# Reshaping a minibinder against a Streptomyces LexA-type domain

The target was a LexA repressor DNA-binding domain-containing protein from Streptomyces, possibly just one domain of it.

Target sequence: MHRVEHLTDIQERILRCIRQAIVDHGEAPTVREIGDAVGMSSRSSVHYQLVELEAKHAIVREPGRSRGIRLA

Starting minibinder, 90 residues: SELLEALAEFSDEEKKVLYKYIDELDELEKKSKKYSKKELRKKIKKILNKAIKELGEDKKKAIVTQIFYALPYEPDDVFVEVLREVANSQ

Here is the predicted structure of the unmutated complex.
């Protein structure tokens, strides 16, 4: 298993946002906060990118929790 | 994962429809303070039922799963209450 998947530019920005929120505040950002941070106005567009990040094993998500994203 | 498996139930065309309804629910959430709790429940149900009718009753739980992951909810949120009600209805 490769440790690093190729990430698109937007996926790298999202992952950095997640990492920074955990470092700064001790908890993951919400999907809304991610969209605001990376300039994506469409919730479904953020959702699509998070699904891709999970498929690439960059994140893991706890269902039904607003701050349930964890770094893999 | 359960998220990825649930999403795999949808064709690319069906995903576009699903994402349209996710965005519709997000827009409703942004305006949710305009409505009483009763009015908000009705509006959420209408959108969910339309999504289920368009995508198929057999995909109801997969639809609800995608929405849970896509939108930021708290346990006592009206959206969570209606999503659970719809997922468990027959």
């Amino acid at each position: 298993m490769h440790r690093v998947e190729h990430l698109t530019d937007i996926q790298e920005r999202i992952l950095r946002c997640i990492r920074q929120a955990i470092v700064d505040h001790g908890e993951a950002p919400t999907v809304r906060e991610i969209g605001d941070a990376v300039g994506m106005s469409s919730r479904s567009s953020v959702h699509y990118q998070l699904v891709e990040l999970e498929a690439k094993h960059a994140i893991v998500r706890e269902p039904g929790r607003s701050r349930g994203i964890r770094l893999a | 994962s359960e998220l990825l498996e649930a999403l795999a139930e949808f064709s690319d065309e069906e995903k576009k429809v699903l994402y349209k309804y996710i965005d519709e629910l997000d827009e409703l959430e942004k305006k949710s303070k305009k409505y009483s709790k009763k009015e908000l429940r009705k509006k959420i149900k209408k959108i969910l039922n339309k999504a289920i009718k368009e995508l198929g009753e057999d995909k109801k739980k997969a639809i609800v799963t995608q929405i849970f992951y896509a939108l930021p909810y708290e346990p006592d949120d009206v959206f969570v209450e209606v999503l659970r009600e719809v997922a468990n209805s027959q």

Every structure and binding effect described here was computed, and none was measured.

The site ran from the target's helical residues Arg32, Arg43, Ser44, His47, Val51 and Ala55 to its strand residue Arg61 and the loop holding its Pro63 and Ser66. Below, target residues are marked as such, and all others belong to the binder.

In the starting model, leucines of binder helix 1 covered target Val51 and Ala55. On helix 2, Asp23 hydrogen-bonded to target Ser42 and Ser44, while Asp26 and Glu29 paired with target arginines. Helix 4 and the following loop met target Arg43, His47, Arg61, Pro63 and Ser66. A script chose the swaps, and each mutant was made from and compared with the incumbent, the best design so far.

## 1. F68L

F68L left the modelled interface about as good as before, and the starting design remained the incumbent. Phe68, in helix 4, only grazed target Gly64, and leucine made no lasting contact. Ile22 also slipped off target Arg43 at no evident cost. The aromatic ring apparently offered little that a smaller hydrophobic group could not.

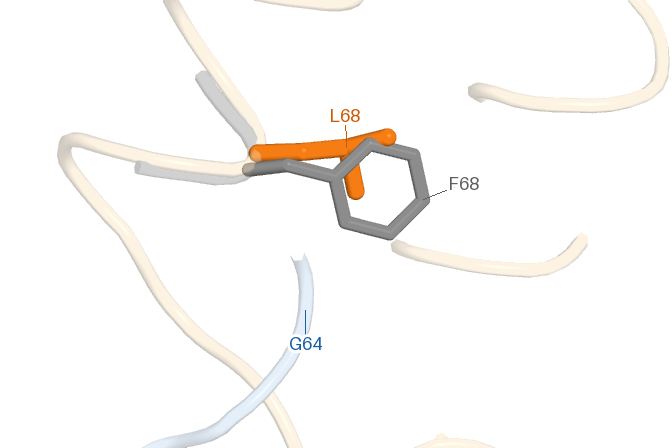
F68L near target Gly64, with the old side chain in gray, the new one in orange and the target residue in blue. These views use one predicted model apiece and draw its polar contacts as dashes; some don't hold up in repeat predictions, and the text doesn't count them.

## 2. L7Y+D23N

L7Y+D23N was strongly disfavored by the calculation and was dropped. The mutant could not be placed reliably on the target. Leu7 in helix 1 had rested against target Val51, while Asp23 in helix 2 had hydrogen-bonded to target Ser42 and Ser44 and the backbone of target Arg43 and Ser44. A carboxylate suits such clustered donors better than an amide, but a bulky tyrosine could also have been responsible.

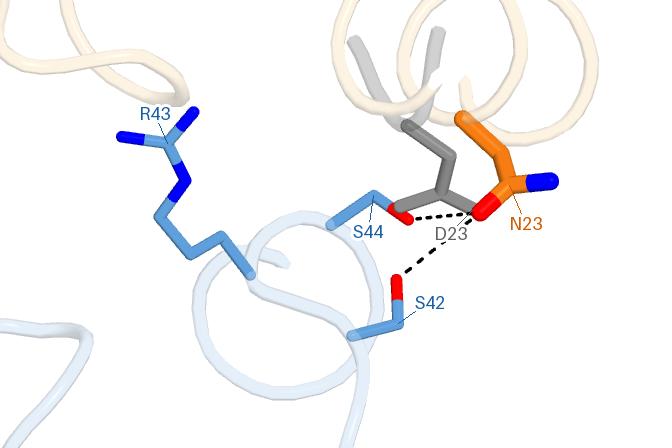
D23N beside target Ser42, Arg43 and Ser44.

## 3. L71F

L71F gave a better predicted binder and became the incumbent. In the loop after helix 4, phenylalanine lay against target Arg43, as leucine had. An aromatic face can attract a guanidinium group, which may explain the gain. Nearby, Glu29 added a salt bridge to target Arg43, and target Ser66 gained a backbone hydrogen bond with Tyr73 and packing from Glu74.

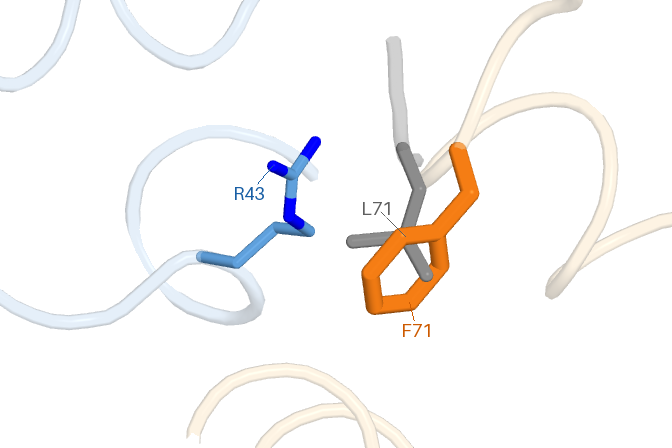
L71F beside target Arg43.

## 4. Q66E

With Q66E, predicted binding was essentially unchanged, so the incumbent stayed. Glutamine and glutamate at this helix 4 position each hydrogen-bonded to target His47, and Tyr19 gained contact with that histidine. In this background, the added charge brought no evident advantage.

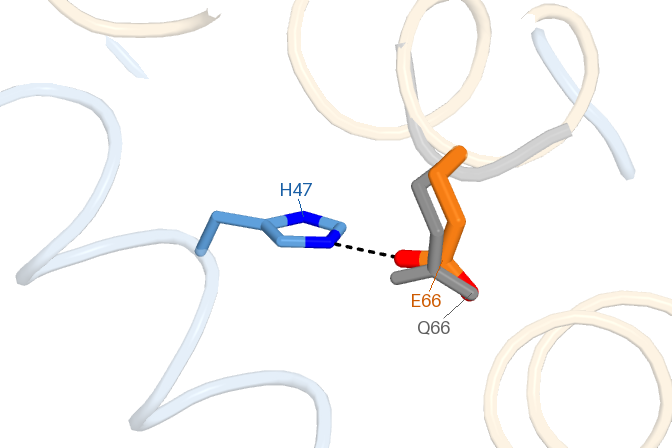
Q66E beside target His47.

## 5. A70N

The modelled interface deteriorated sharply with A70N, and alanine was kept. Ala70, at the end of helix 4, had nestled against target His47 while its backbone hydrogen-bonded to target Arg43. The mutant had no dependable binding arrangement. So close an approach probably left little room for a larger, polar side chain.

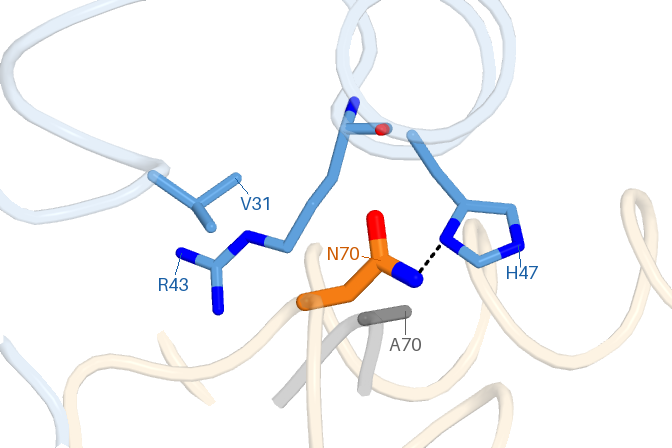
A70N among target Val31, Arg43 and His47.

## 6. Y69L

Y69L made a much poorer predicted binder and was discarded. Tyr69 in helix 4 had laid its ring against target Arg61 and Pro63. Leucine preserved the backbone hydrogen bond to target Arg61 but lost that packing, suggesting that the broad, flat ring was what mattered. New contacts from Lys30 to target Arg32 and from Glu74 to target Ser66 did not compensate.

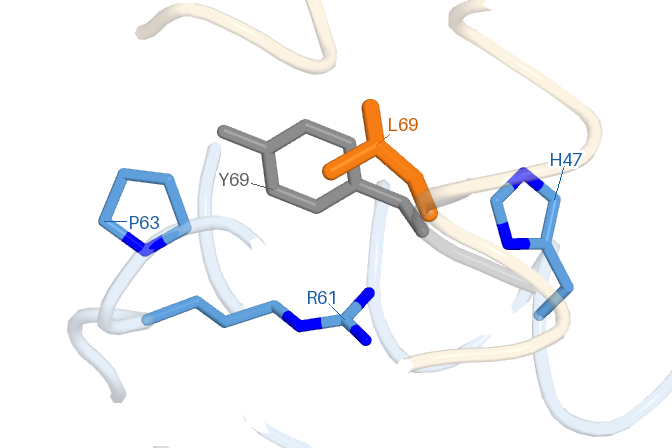
Y69L with target His47, Arg61 and Pro63.

## 7. F71Y+E74W

The calculation heavily disfavored F71Y+E74W, and neither swap was retained. In the incumbent's loop, Phe71 had leaned on target Arg43 and Glu74 on target Ser66. The mutant's placement was too uncertain to read new contacts from. The added hydroxyl, the exchange of an acid for a large indole, or both may have disturbed the loop's fit.

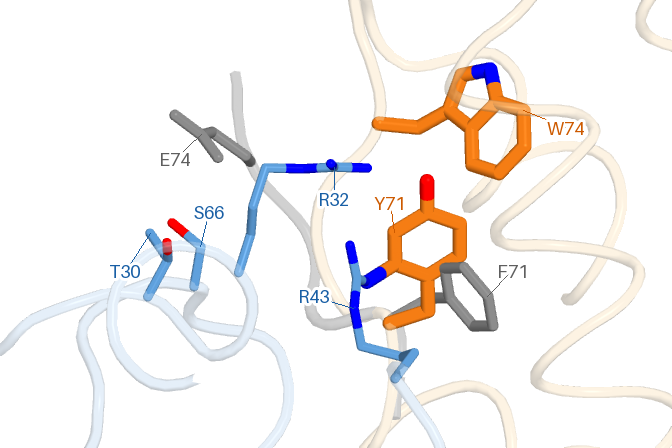
F71Y+E74W with target Thr30, Arg32, Arg43 and Ser66.

## 8. L3P+F71Y

L3P+F71Y was a far poorer predicted binder and was set aside. No trustworthy complex emerged. Leu3 had covered target Val51, and proline could have removed that contact or distorted the start of helix 1. Tyrosine in place of Phe71, next to target Arg43, was shared with the previous mutant. That made it suspect, although it was never tested alone.

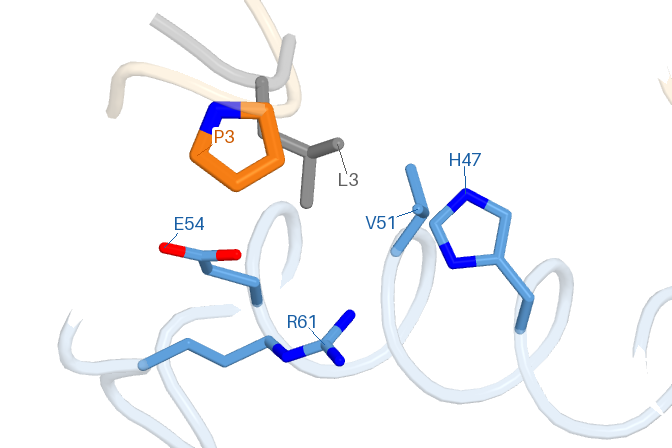
L3P with target His47, Val51, Glu54 and Arg61.

## 9. K30E+A70G

Under K30E+A70G the modelled interface deteriorated severely, leaving the incumbent in place. The binder's position became uncertain. Lys30 in helix 2 had sat near the like charge of target Arg32, so glutamate looked helpful on paper. Glycine, however, removed the Ala70 methyl group that touched target His47 and may have loosened helix 4. The separate effects could not be resolved.

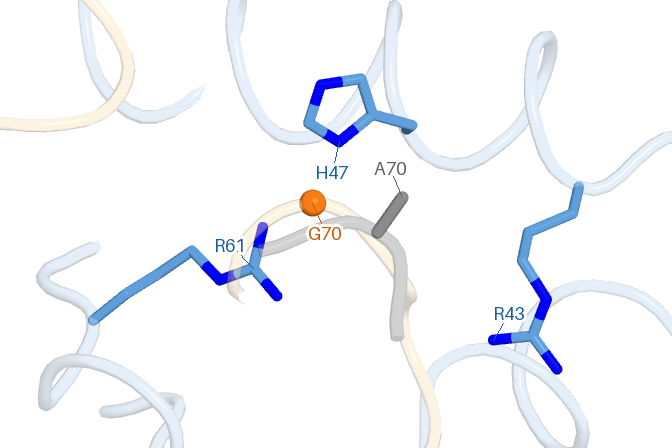
A70G, with the mutant laid onto the earlier design's pose, near target Arg43, His47 and Arg61.

## 10. V86I

V86I was strongly favored by the calculation and joined L71F in the incumbent. Neither valine nor isoleucine at this helix 5 position kept contact with the target. The change appeared in the binder's loop: Pro72 packing and the Tyr73 backbone hydrogen bond moved from target Ser66 to target Pro63, and Tyr73 settled against target Gly64. The extra carbon may have adjusted the binder's internal packing and so repositioned the loop.

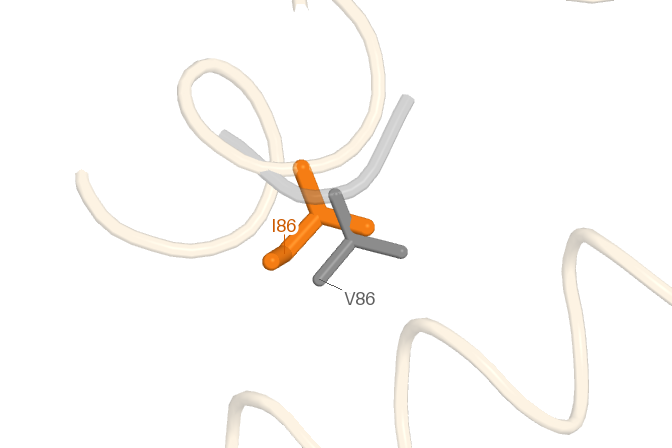
V86I, with no target residue close enough to be drawn.

## 11. V80G

V80G produced a much poorer predicted binder and was not kept. Position 80, also in helix 5, had no persistent target contact before or after. Yet Pro72 and Tyr73 let go of target Pro63: Pro72 moved to target Arg65 and Ser66, and the Tyr73 backbone bonded to target Gly64. Glycine removes packing and destabilizes helices, so it plausibly weakened the loop's support.

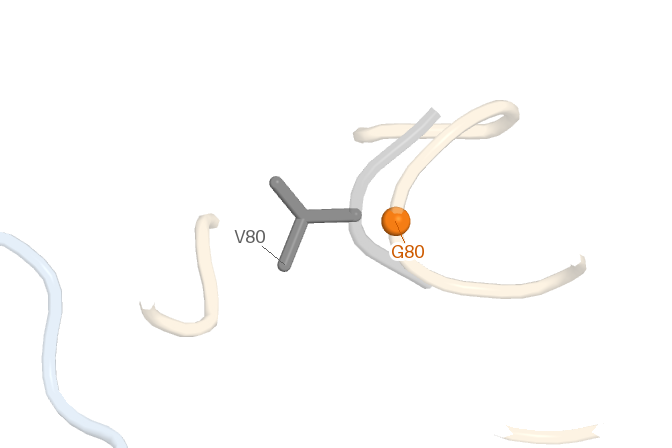
V80G, with no target residue near enough to show.

## 12. D26A+K30R

With D26A+K30R the modelled interface deteriorated greatly, and the incumbent stood. On helix 2, Ala26 still touched target Arg43 but could not replace the aspartate's salt bridges to target Arg32 and Arg43. Lys30 had lain against target Arg32, whereas Arg30 merely brushed target Ser41. The loop also lost its hold on target Pro63 and Gly64. The missing acid was a likely cause, though this pair did not isolate it.

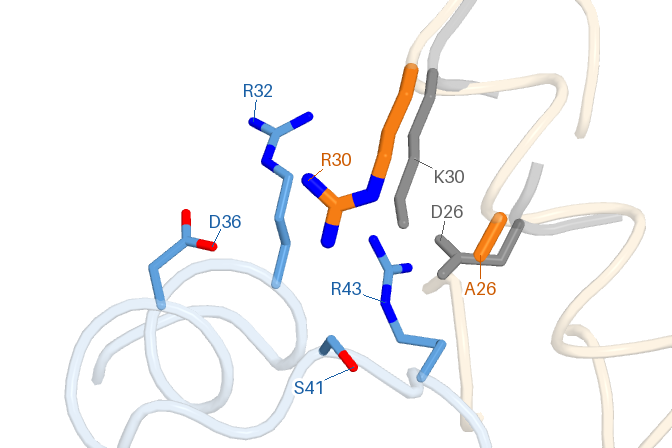
D26A+K30R with target Arg32, Asp36, Ser41 and Arg43.

## 13. Q66E

Q66E, now made alongside Ile86, was strongly disfavored by the calculation, and Gln66 stayed. As in mutant 4, the hydrogen bond to target His47 survived and Tyr19 reached that residue. This time, though, Asp23 lost its bond to the backbone of target Arg43, and Pro72 and Tyr73 parted from target Pro63. The local contacts did not explain these losses. A swap tolerated in one background had become costly in another.

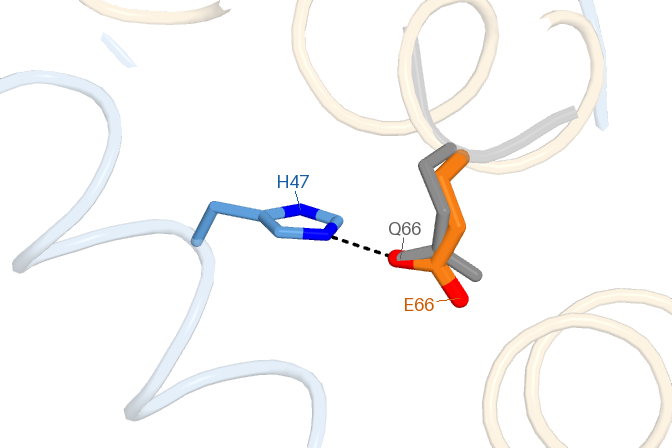
Q66E next to target His47.

## 14. D26N

D26N was a far poorer predicted binder and was rejected. Asp26 had formed salt bridges with target Arg32 and Arg43, and the mutant could not be positioned with any assurance. Because asparagine has nearly the same shape but no charge, this single swap pointed to the negative charge as the important property.

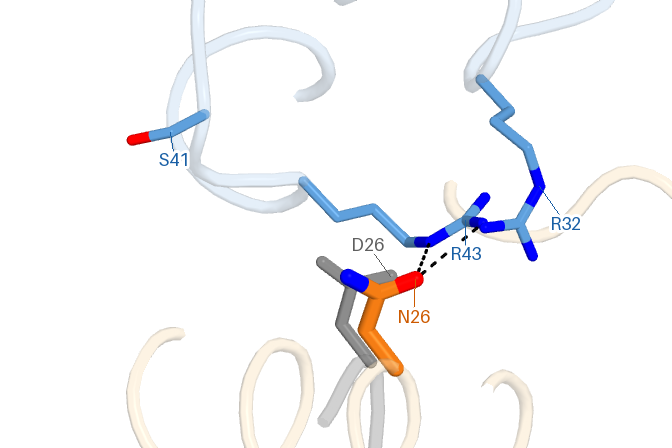
D26N with target Arg32, Ser41 and Arg43.

## 15. P72Y+E74L

P72Y+E74L caused the modelled interface to deteriorate badly and went no further. Pro72 had fitted against target Val31 and Pro63, while Glu74 had touched target Thr30 and hydrogen-bonded to target Ser66 and the backbone of target Arg67. The mutant yielded no credible binding geometry. Tyrosine lacks proline's backbone constraint and leucine's side chain cannot hydrogen-bond, so either could have unseated the loop.

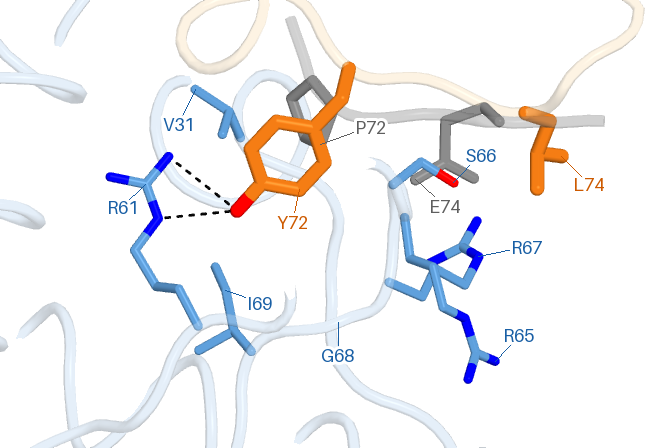
P72Y+E74L with target Val31, Arg61, Arg65, Ser66 and Arg67 among the residues drawn.

## 16. K20A+E29D

The modelled interface improved with K20A+E29D, and both helix 2 swaps entered the incumbent. Asp29 kept the glutamate's salt bridges to target Arg32 and Arg43, while position 20 had no lasting target contact in either form. Tyr19 gained packing against target His47, and Arg84 hydrogen-bonded to the backbone of target Pro63. A shorter acid may be easier to hold in place, and removing a lysine may suit a positive site, but neither swap could be credited alone.

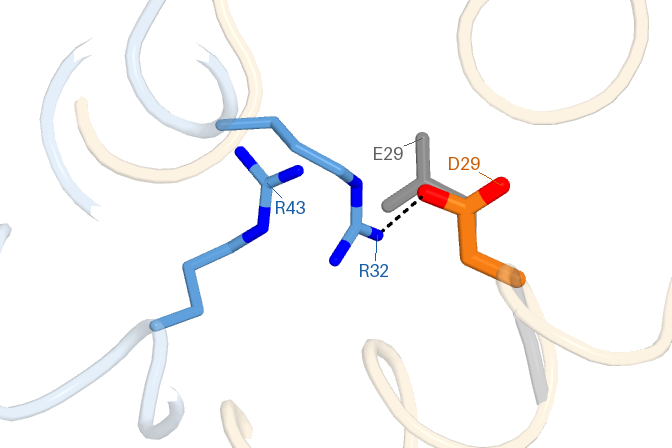
E29D with target Arg32 and Arg43.

## 17. D26N

D26N, repeated on the new incumbent, was heavily disfavored by the calculation and dropped. Asn26 touched target Ser42 and Arg43 and bonded to the latter's backbone, but its salt bridges were gone. Tyr19, Ile22 and Asp23 each lost a contact with target Arg43 or Ser44. Asp77 paired with target Arg32 and Arg43 without rescuing the mutant, suggesting that the location of the charge mattered.

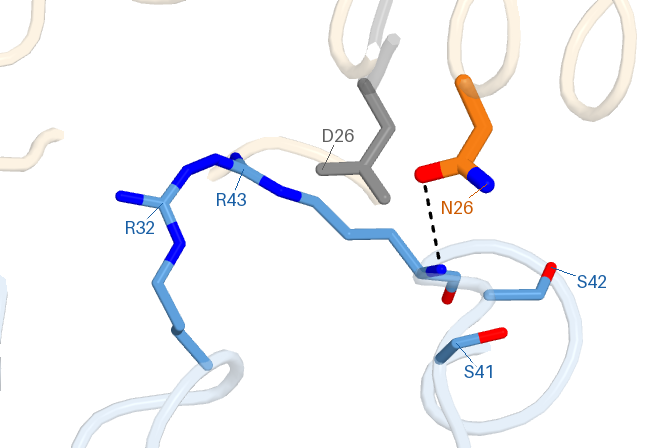
D26N with target Arg32, Ser41, Ser42 and Arg43.

## 18. F68R

F68R gave a poorer predicted binder, so phenylalanine remained. Either side chain only skimmed target Pro63. Elsewhere, Asp29 lost its salt bridge to target Arg43, Tyr19 left target His47, and Tyr73 traded its backbone bond with target Pro63 for a hydrogen bond to target Arg43. Since leucine had been tolerated earlier, position 68 may need a hydrophobic side chain to support the binder's own structure.

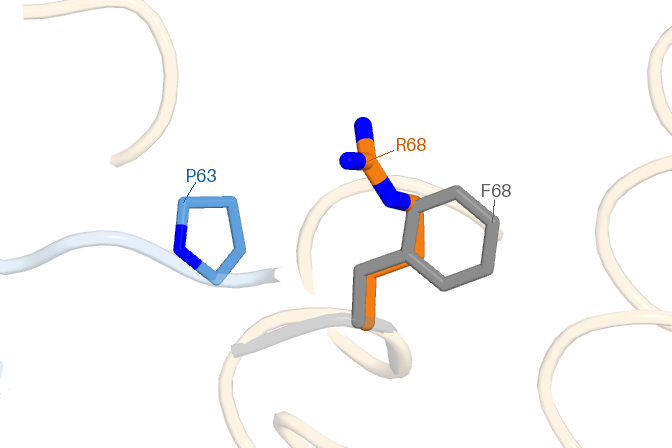
F68R near target Pro63.

## The final design and what the target wants

The best design was mutant 16, carrying K20A+E29D+L71F+V86I. It was a far better predicted binder than the start, with a confidently modelled interface.

Final sequence: SELLEALAEFSDEEKKVLYAYIDELDELDKKSKKYSKKELRKKIKKILNKAIKELGEDKKKAIVTQIFYAFPYEPDDVFVEVLREIANSQ

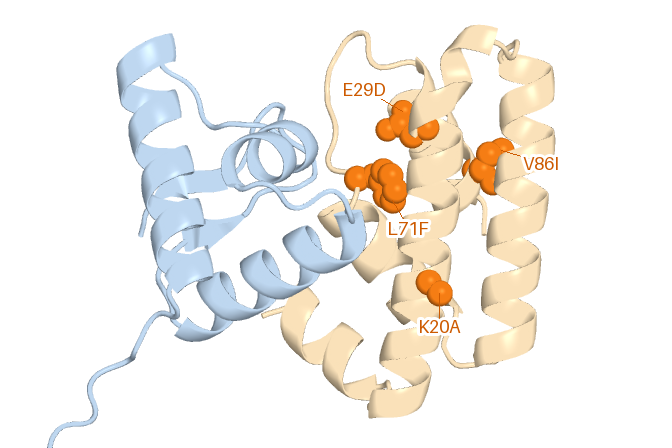
The final complex, with the target in pale blue, the binder in pale orange and side chains that differ from the start as orange spheres.

The predictions favored acids on binder helix 2 facing target Arg32 and Arg43. Asp26 had the clearest support, while either acid at position 29 formed salt bridges. Asp23 supplied hydrogen bonds around target Ser42 and Ser44, though it was never changed alone.

They also favored aromatic rings against arginines: Tyr69 on target Arg61 and Pro63, and Phe71 on target Arg43. Small Ala70 and neutral Gln66 were the safest partners for target His47. Leu3, Leu4 and Leu7 covered target Val51 and Ala55, and Tyr19 and Ile22 flanked target Ser44, but their individual worth was not established.

Finally, the best models held Pro72 and the Tyr73 backbone against target Pro63, with Glu74 bonding to target Ser66 and Arg67. Hydrophobic residues at binder positions 68, 80 and 86 appeared to support this arrangement indirectly. The predictions argued against neutralizing Asp26, removing the Tyr69 ring, or introducing Asn70, Gly80 or Arg68, and against assuming that a tolerated swap would stay harmless after other changes.